# Fitting a nanobody to a DUF6922 protein

How can a binder cover aromatic and aliphatic side chains while accommodating the charges and backbone groups beside them? That is the problem posed by this mostly helical site on a DUF6922 domain-containing protein from Bacteroidota.

Target sequence: MQHDSGILSQFSKHLFWDIDTFELDINVHAKFIISKVIQYGNYTDWKLLVKCYGINLIVKNAQKIRELDKRTASFLAIIGEVPKASFLCYSTKPSTPKHWGF

Starting nanobody: QVQLVESGGGLVQAGGSLKVSCAASGRPVSEYTVAWFRQAPGKEREFVSGIHFADFTAYADSVKGRFTISRDNTKNTVSLQMDSLKPEDTAVYYCAANNYVNPGRLGPKDMDYWGQGTQVTVSS

In silico complex, binder last:
């Protein structure tokens, strides 16, 4: 497991531009880092992400992203060998109107 | 930097087949999404097919079931097998590449590298 903040500097700089006053931690902020790379990263960022976390952990975190792009989710579902329906972005439940329930 | 060169275009009869190839140099093609676009005279450049570095493929609705994209990492090429060709497939075919993780980045503006194109002409 990588604890060195130096590995974060190897990711593309544009991924973290909006938090440059804030030092990220590879373990604490895994969901955030995974989210940025799978949505906005390039091939080199992806290789580094897989090295840091592995496919299974990447997919497990991505499944919990409510507003994840569905094409990205489909990609991850295939490589992680999980159903698309296991991603929250596909299974967001609409609100039940109160006037229907007693 | 990757350089892309198309080959294999030509004149083919309607209903026939043709294979166009995109040869990459400078970097391994396995690091990229490589996509085919086409442009007919007076029309906008349109997406045809793409293959992501993780081997996912995408096709425009107009070519599904007729065209097959593939990658050969040993030859550093991406090919487009075009079957059941129609006159409306006549166009200059371009290969293009990006290296985004997101497989939905398949617009012309998402592409960082372009070939010079190869002409495909389908006669009726």
């Amino acid at each position: 497991m990588q604890h060195d903040s130096g590995i974060l500097s190897q990711f593309s700089k544009h991924l973290f531009w909006d938090i440059d006053t804030f030092e990220l931690d590879i373990n604490v902020h895994a969901k955030f880092i995974i989210s940025k790379v799978i949505q906005y990263g390039n091939y080199t960022d992806w290789k580094l992400l897989v090295k840091c976390y592995g496919i299974n952990l990447i997919v497990k975190n991505a499944q919990k992203i409510r507003e994840l792009d569905k094409r990205t989710a489909s990609f991850l579902a295939i490589i992680g060998e999980v159903p698309k329906a296991s991603f929250l972005c596909y299974s967001t439940k609409p609100s039940t109107p109160k006037h229907w329930g007693f | 930097q990757v350089q892309l060169v198309e080959s294999g275009g030509g004149l083919v009869q309607a209903g026939g087949s043709l294979k166009v190839s995109c040869a990459a140099s400078g970097r391994p093609v396995s690091e990229y999404t490589v996509a085919w676009f086409r442009q007919a005279p007076g029309k906008e450049r349109e997406f045809v097919s793409g293959i992501h570095f993780a081997d996912f493929t995408a096709y425009a609705d107009s070519v599904k079931g007729r065209f097959t994209i593939s990658r050969d990492n040993t030859k550093n090429t991406v090919s487009l097998q075009m079957d059941s060709l129609k006159p409306e497939d006549t166009a200059v075919y371009y290969c293009a590449a990006n290296n985004y993780v997101n497989p939905g980045r398949l617009g012309p503006k998402d592409m960082d590298y372009w070939g010079q194109g190869t002409q495909v002409t389908v006669s009726s």

Structures and outcomes here are computed rather than measured, with each effect judged by comparing predicted interfaces. Numbering is sequential along each chain, not by an antibody scheme. Every step makes substitutions in the incumbent, the best nanobody so far.

## Step 1: N102G+G104S

In the binder's CDR3 loop, Asn102 hydrogen-bonds to target Thr72, and the Gly104 backbone to target Arg71. What happens when one loses its side chain and the other gains one?

Prediction: The variant ranks far worse and cannot be placed reliably, so the starting design stays. Losing the asparagine's bond or crowding position 104 could be responsible.

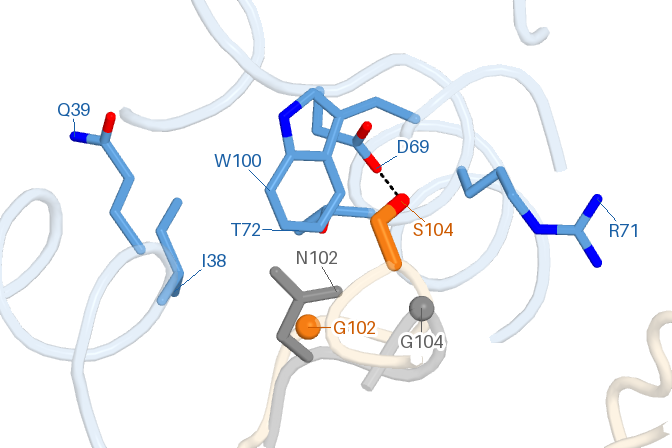
N102G+G104S near target Gln39, Arg71 and Thr72, with old side chains gray, new ones orange and target residues blue. Each close-up shows one of several predicted models, with close polar atoms joined by dashes; a bond that most other predictions lack is treated as absent in the text.

## Step 2: G104K

Can lysine alone replace binder Gly104, whose backbone bonds to target Arg71?

Prediction: Binding is far less likely by the model, and the incumbent stands. No dependable pose emerges, but a long, positive side chain plausibly suits the neighboring arginine poorly.

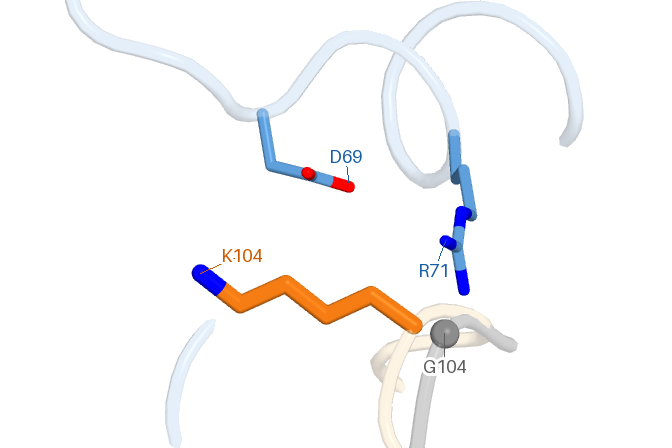
G104K beside target Asp69 and Arg71.

## Step 3: N99P+N102D+P103N

Binder Asn99 touches target Asn42 and shares a backbone hydrogen bond with target Tyr43. Binder Asn102 bonds to target Thr72, while binder Pro103 rests against target Arg71, Thr72 and Phe75. What follows from replacing all three?

Prediction: The design ranks far worse and is dropped, with its placement uncertain. Proline at 99 removes a backbone hydrogen donor and asparagine at 103 removes nonpolar surface, though no single cause is isolated.

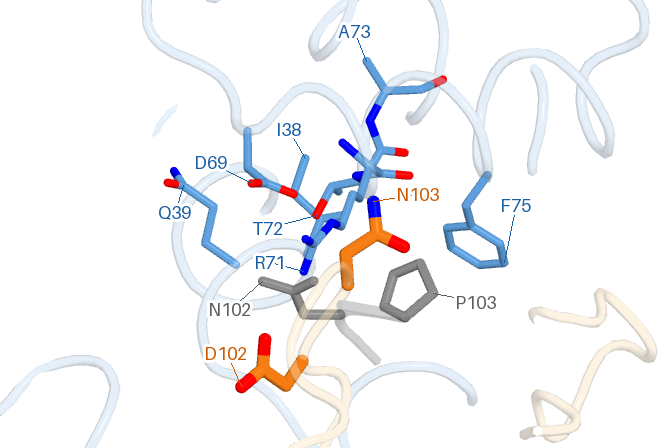
N102D+P103N laid onto the earlier design's pose, near target Arg71, Thr72 and Phe75.

## Step 4: A58L+G104A

Binder Ala58, in CDR2, has no steady target contact, and binder Gly104 meets target Arg71 through its backbone. What does extra hydrocarbon at both positions do?

Prediction: The modelled interaction gets stronger, and both substitutions carry forward. Ala104 packs against target Arg71, Leu58 grazes it, and binder Asn102 gains a hydrogen bond to the backbone of target Gln39. Covering the arginine or steadying the loop may help, but the credit cannot be divided.

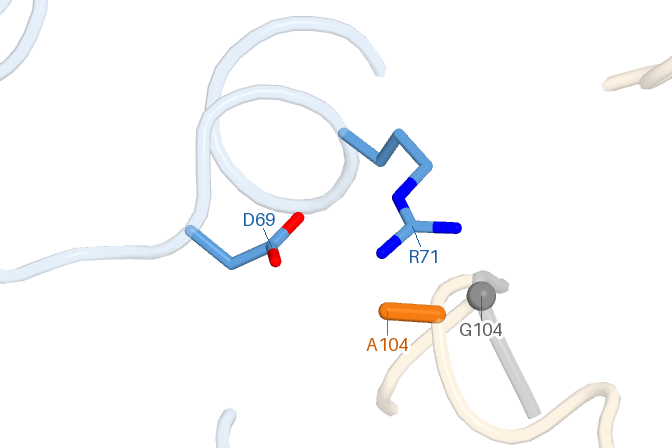
G104A with target Asp69 and Arg71.

## Step 5: P103L

Binder Pro103 lies against target Arg71, Thr72 and Phe75. How does leucine compare?

Prediction: This variant is predicted to bind better and becomes the incumbent. Leu103 keeps all three contacts and adds backbone hydrogen bonds to target Arg71 and Thr72, while binder Ala104 now touches target Asp69. Leucine probably helps by staying nonpolar while supplying the backbone NH that proline lacks.

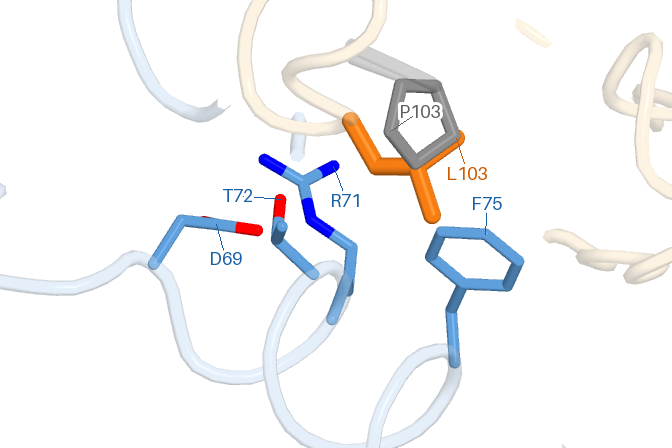
P103L among target Arg71, Thr72 and Phe75.

## Step 6: S30Q+V101F

Binder Ser30, in CDR1, only brushes target Tyr43. Binder Val101 nestles among target Ile38, Gly41, Asn42 and Trp46, bonding backbone to backbone with Gly41. How do larger residues fare?

Prediction: They rank far worse and are discarded. Gln30 remains peripheral. Phe101 keeps the backbone bond but reaches across to target Thr72, Phe75 and Leu76, and binder His52 and Leu103 lose their packing with Phe75. The new ring seems to displace its own neighbors.

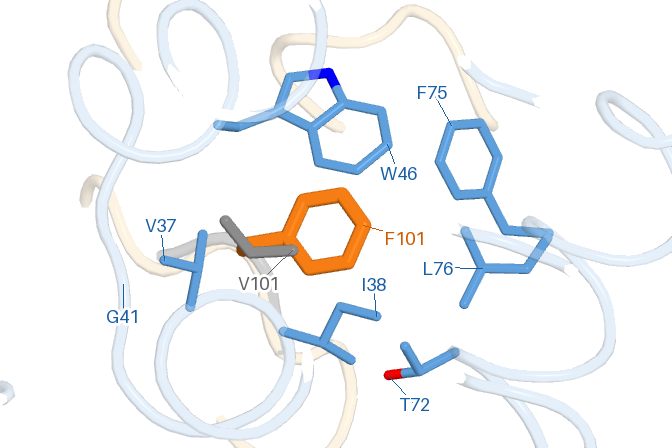
V101F amid target Ile38, Trp46, Thr72, Phe75 and Leu76.

## Step 7: F53L+N99F+G107D

Binder Phe53 contacts target Tyr43 and Trp46, binder Asn99 meets target Asn42 and Tyr43, and binder Gly107 skims target Phe102. What does changing this trio do?

Prediction: The ranking is about the same, so the incumbent remains. Leu53 keeps both aromatic partners and adds target Phe75. Phe99 retains the backbone bond to target Tyr43, which gains further hydrogen bonds. However, binder positions 31, 54, 99 and 101 each lose a packing contact, perhaps cancelling the gains.

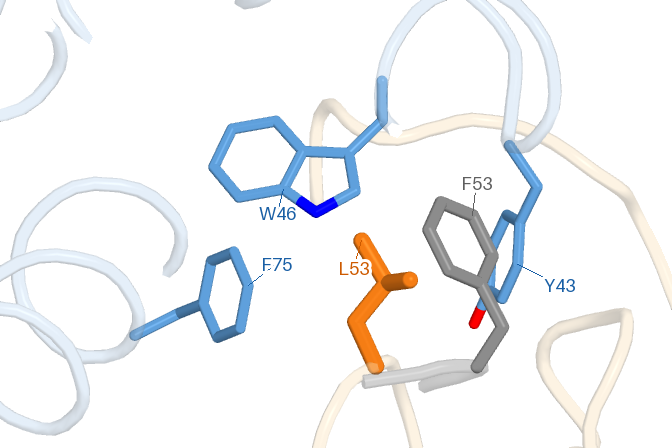
F53L beside target Tyr43, Trp46 and Phe75.

## Step 8: L103S+A104G

Binder Leu103 touches target Arg71, Thr72 and Phe75, and binder Ala104 touches target Asp69. What if both shrink?

Prediction: By the model, the variant is far less likely to bind, and it is set aside. With no trustworthy pose to inspect, lost nonpolar contact and a looser loop are only plausible explanations.

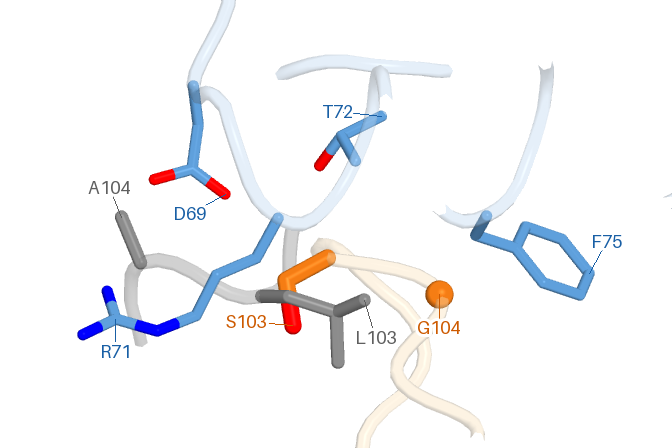
L103S+A104G near target Asp69, Arg71, Thr72 and Phe75.

## Step 9: F56Y+N99R+L103F

Binder Phe56 covers target Ser74, Phe75 and Ile78, and binder Asn99 adjoins target Asn42 and Tyr43. Binder Leu103 engages target Arg71, Thr72 and Phe75. How does the site respond when all three grow?

Prediction: The modelled interaction gets much weaker, and nothing is kept. Tyr56 preserves its contacts, while Arg99 leaves target Asn42 to pack against Tyr43 and bond to Thr44. Phe103 loses packing with target Thr72 and Phe75 and the backbone bond to Arg71, making it the leading suspect.

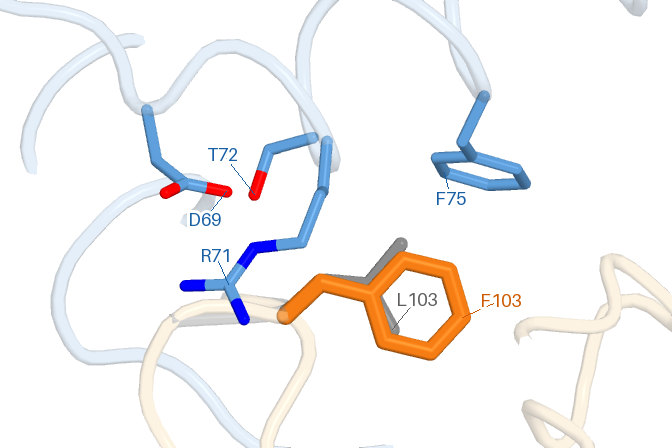
L103F with target Arg71, Thr72 and Phe75.

## Step 10: L103F+A104G

Binder Leu103 still lies against target Arg71, Thr72 and Phe75, and binder Ala104 against target Asp69. Does phenylalanine behave differently with glycine next door?

Prediction: This pair also ranks far worse, leaving the incumbent in place. Gly104 makes a backbone bond to target Asp69, but Phe103 loses the same contacts as before. The repetition suggests that the ring fits poorly, although it is never tested alone.

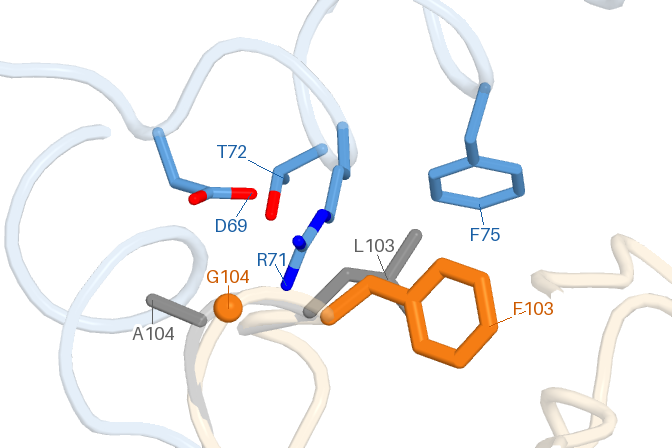
L103F+A104G beside target Asp69, Arg71, Thr72 and Phe75.

## Step 11: A54L+Y100R+R105Y

Binder Ala54 touches target Phe75, binder Tyr100 grazes target Gly41 and Asn42, and binder Arg105 has no steady partner. What comes of enlarging the first and swapping the other two?

Prediction: The design is predicted to bind better, and all three substitutions join the incumbent. Leu54 spans target Trp46 and Phe75. Arg100 stays marginal, Tyr105 brushes target Gln39 and Tyr40, and binder Leu103 loses packing with target Thr72. Fuller coverage of the aromatic patch is a likely reason, though Leu54's share is not isolated.

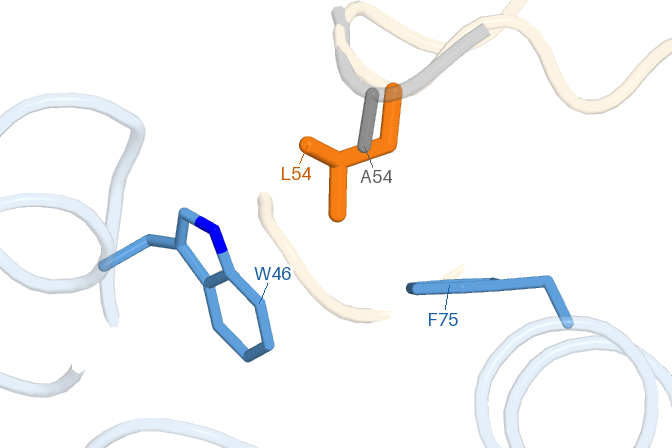
A54L next to target Trp46 and Phe75.

## Step 12: L103Q

Binder Leu103 now packs against target Arg71, with backbone bonds to Arg71 and Thr72. Can a polar side chain of similar size do its job?

Prediction: Glutamine ranks worse, so leucine stays. Gln103 touches target Arg71 and Phe75 but keeps only the backbone bond to Thr72, and binder Phe56 shifts from target Ser74 to Ile79. The lost bond and the cost of partly burying an amide may explain the decline.

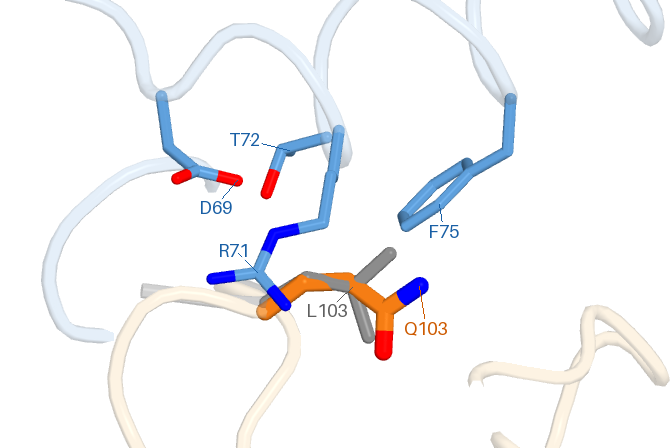
L103Q near target Arg71, Thr72 and Phe75.

## Step 13: L54Y+L58M+L103D

Binder Leu54 sits on target Trp46 and Phe75, while binder Leu58 and Leu103 both lean on target Arg71. What happens when all three change, one to an acid?

Prediction: The model makes binding far less likely and offers no reliable pose, so the leucines remain. Aspartate could in principle pair with arginine, but stripping water from its charge may cost too much. Tyrosine's bulk could also contribute.

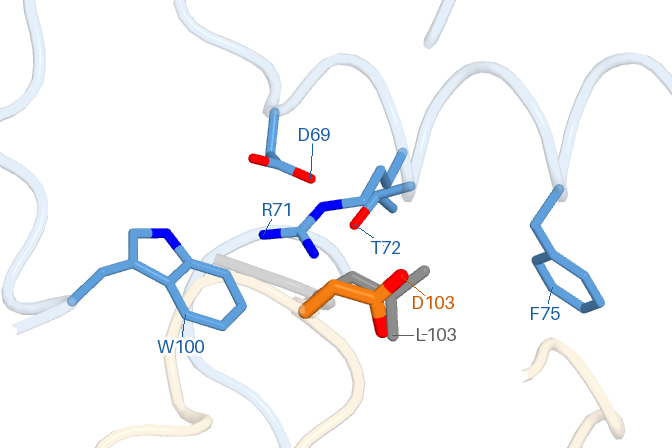
L103D with target Asp69, Arg71, Thr72 and Phe75.

## Step 14: F56W+L58Q

Binder Phe56 lies across target Ser74, Phe75 and Ile78, and binder Leu58 against target Arg71. How do a broader ring and an amide compare?

Prediction: The modelled interaction gets weaker, and neither substitution is retained. Both new residues touch the same partners as the old ones, so the contacts do not explain the result.

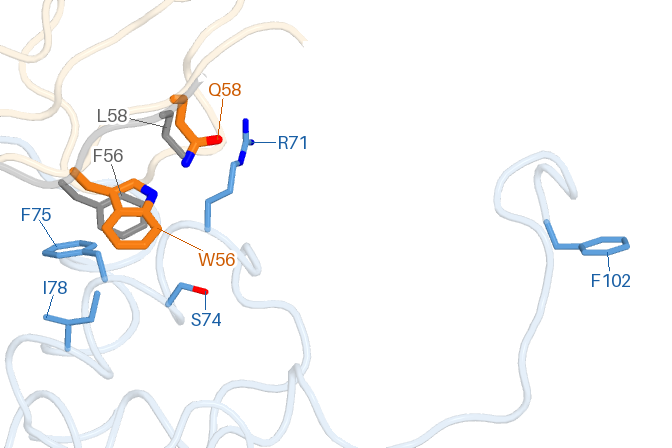
F56W+L58Q alongside target Arg71, Ser74, Phe75 and Ile78.

## Step 15: L103E+L106F+P108Y

Binder Leu103 engages target Arg71 and Thr72, whereas binder Leu106 and Pro108 have no steady target contact. What do a longer acid and two aromatic rings bring?

Prediction: Ranking far worse, the variant is dropped. Its position on the target is unresolved. The result fits a dislike of charge at 103, but the other substitutions might also reshape CDR3.

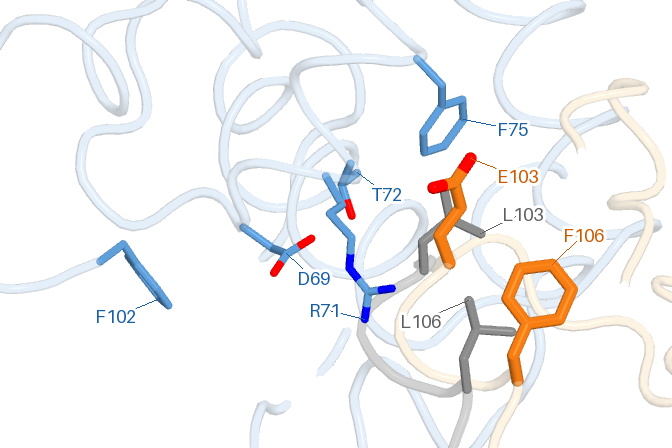
L103E+L106F near target Arg71, Thr72, Phe75 and Phe102.

## Step 16: L58Y+R100Q

Binder Leu58 rests on target Arg71, and binder Arg100 lightly touches target Gly41 and Asn42. What is the effect of tyrosine and glutamine here?

Prediction: Predicted binding is essentially unchanged, and the incumbent stays. Both positions keep their partners, while binder Phe56 trades target Ser74 for Ile79. These two positions appear to allow some variety.

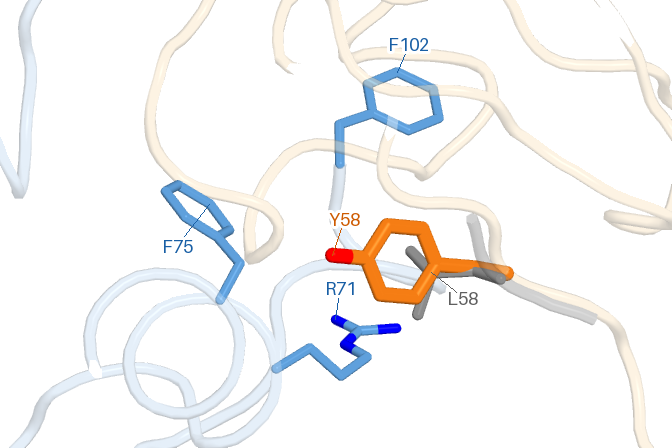
L58Y beside target Arg71, Phe75 and Phe102.

## What this target wants from a binder

The best design comes from step 11 and carries A54L+A58L+Y100R+P103L+G104A+R105Y. It ranks far better than the start, and its interface is predicted with confidence.

Final nanobody: QVQLVESGGGLVQAGGSLKVSCAASGRPVSEYTVAWFRQAPGKEREFVSGIHFLDFTLYADSVKGRFTISRDNTKNTVSLQMDSLKPEDTAVYYCAANNRVNLAYLGPKDMDYWGQGTQVTVSS

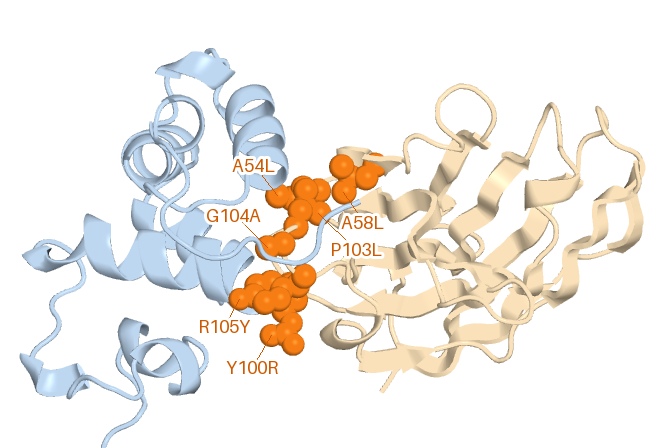
The final complex, with the target pale blue, the binder pale orange and side chains that differ from the start as orange spheres.

The predictions favor a largely nonpolar CDR2 over the target's Tyr43, Trp46, Phe75 and Ile78. Binder His52, Phe53, Leu54 and Phe56 provide that cover, with binder Glu31 also against target Tyr43. Leucine or tyrosine at binder position 58 suits target Arg71.

In CDR3, they favor backbone hydrogen bonds supported by modest side chains. The binder's Asn99 and Val101 pair with the backbones of target Tyr43 and Gly41, and its Asn102 bonds to target Gln39 and Thr72. Leucine is the best-supported choice at 103, where the backbone bonds to target Arg71 and Thr72, and a small alanine at 104 fits against target Asp69.

The predictions argue directly against lysine at 104 and glutamine at 103. Less certainly, because these come with other substitutions, they argue against replacing Asn102, pairing Trp56 with Gln58, placing phenylalanine at 101 or 103, and putting other polar or acidic residues at 103, even with the target's arginine so close.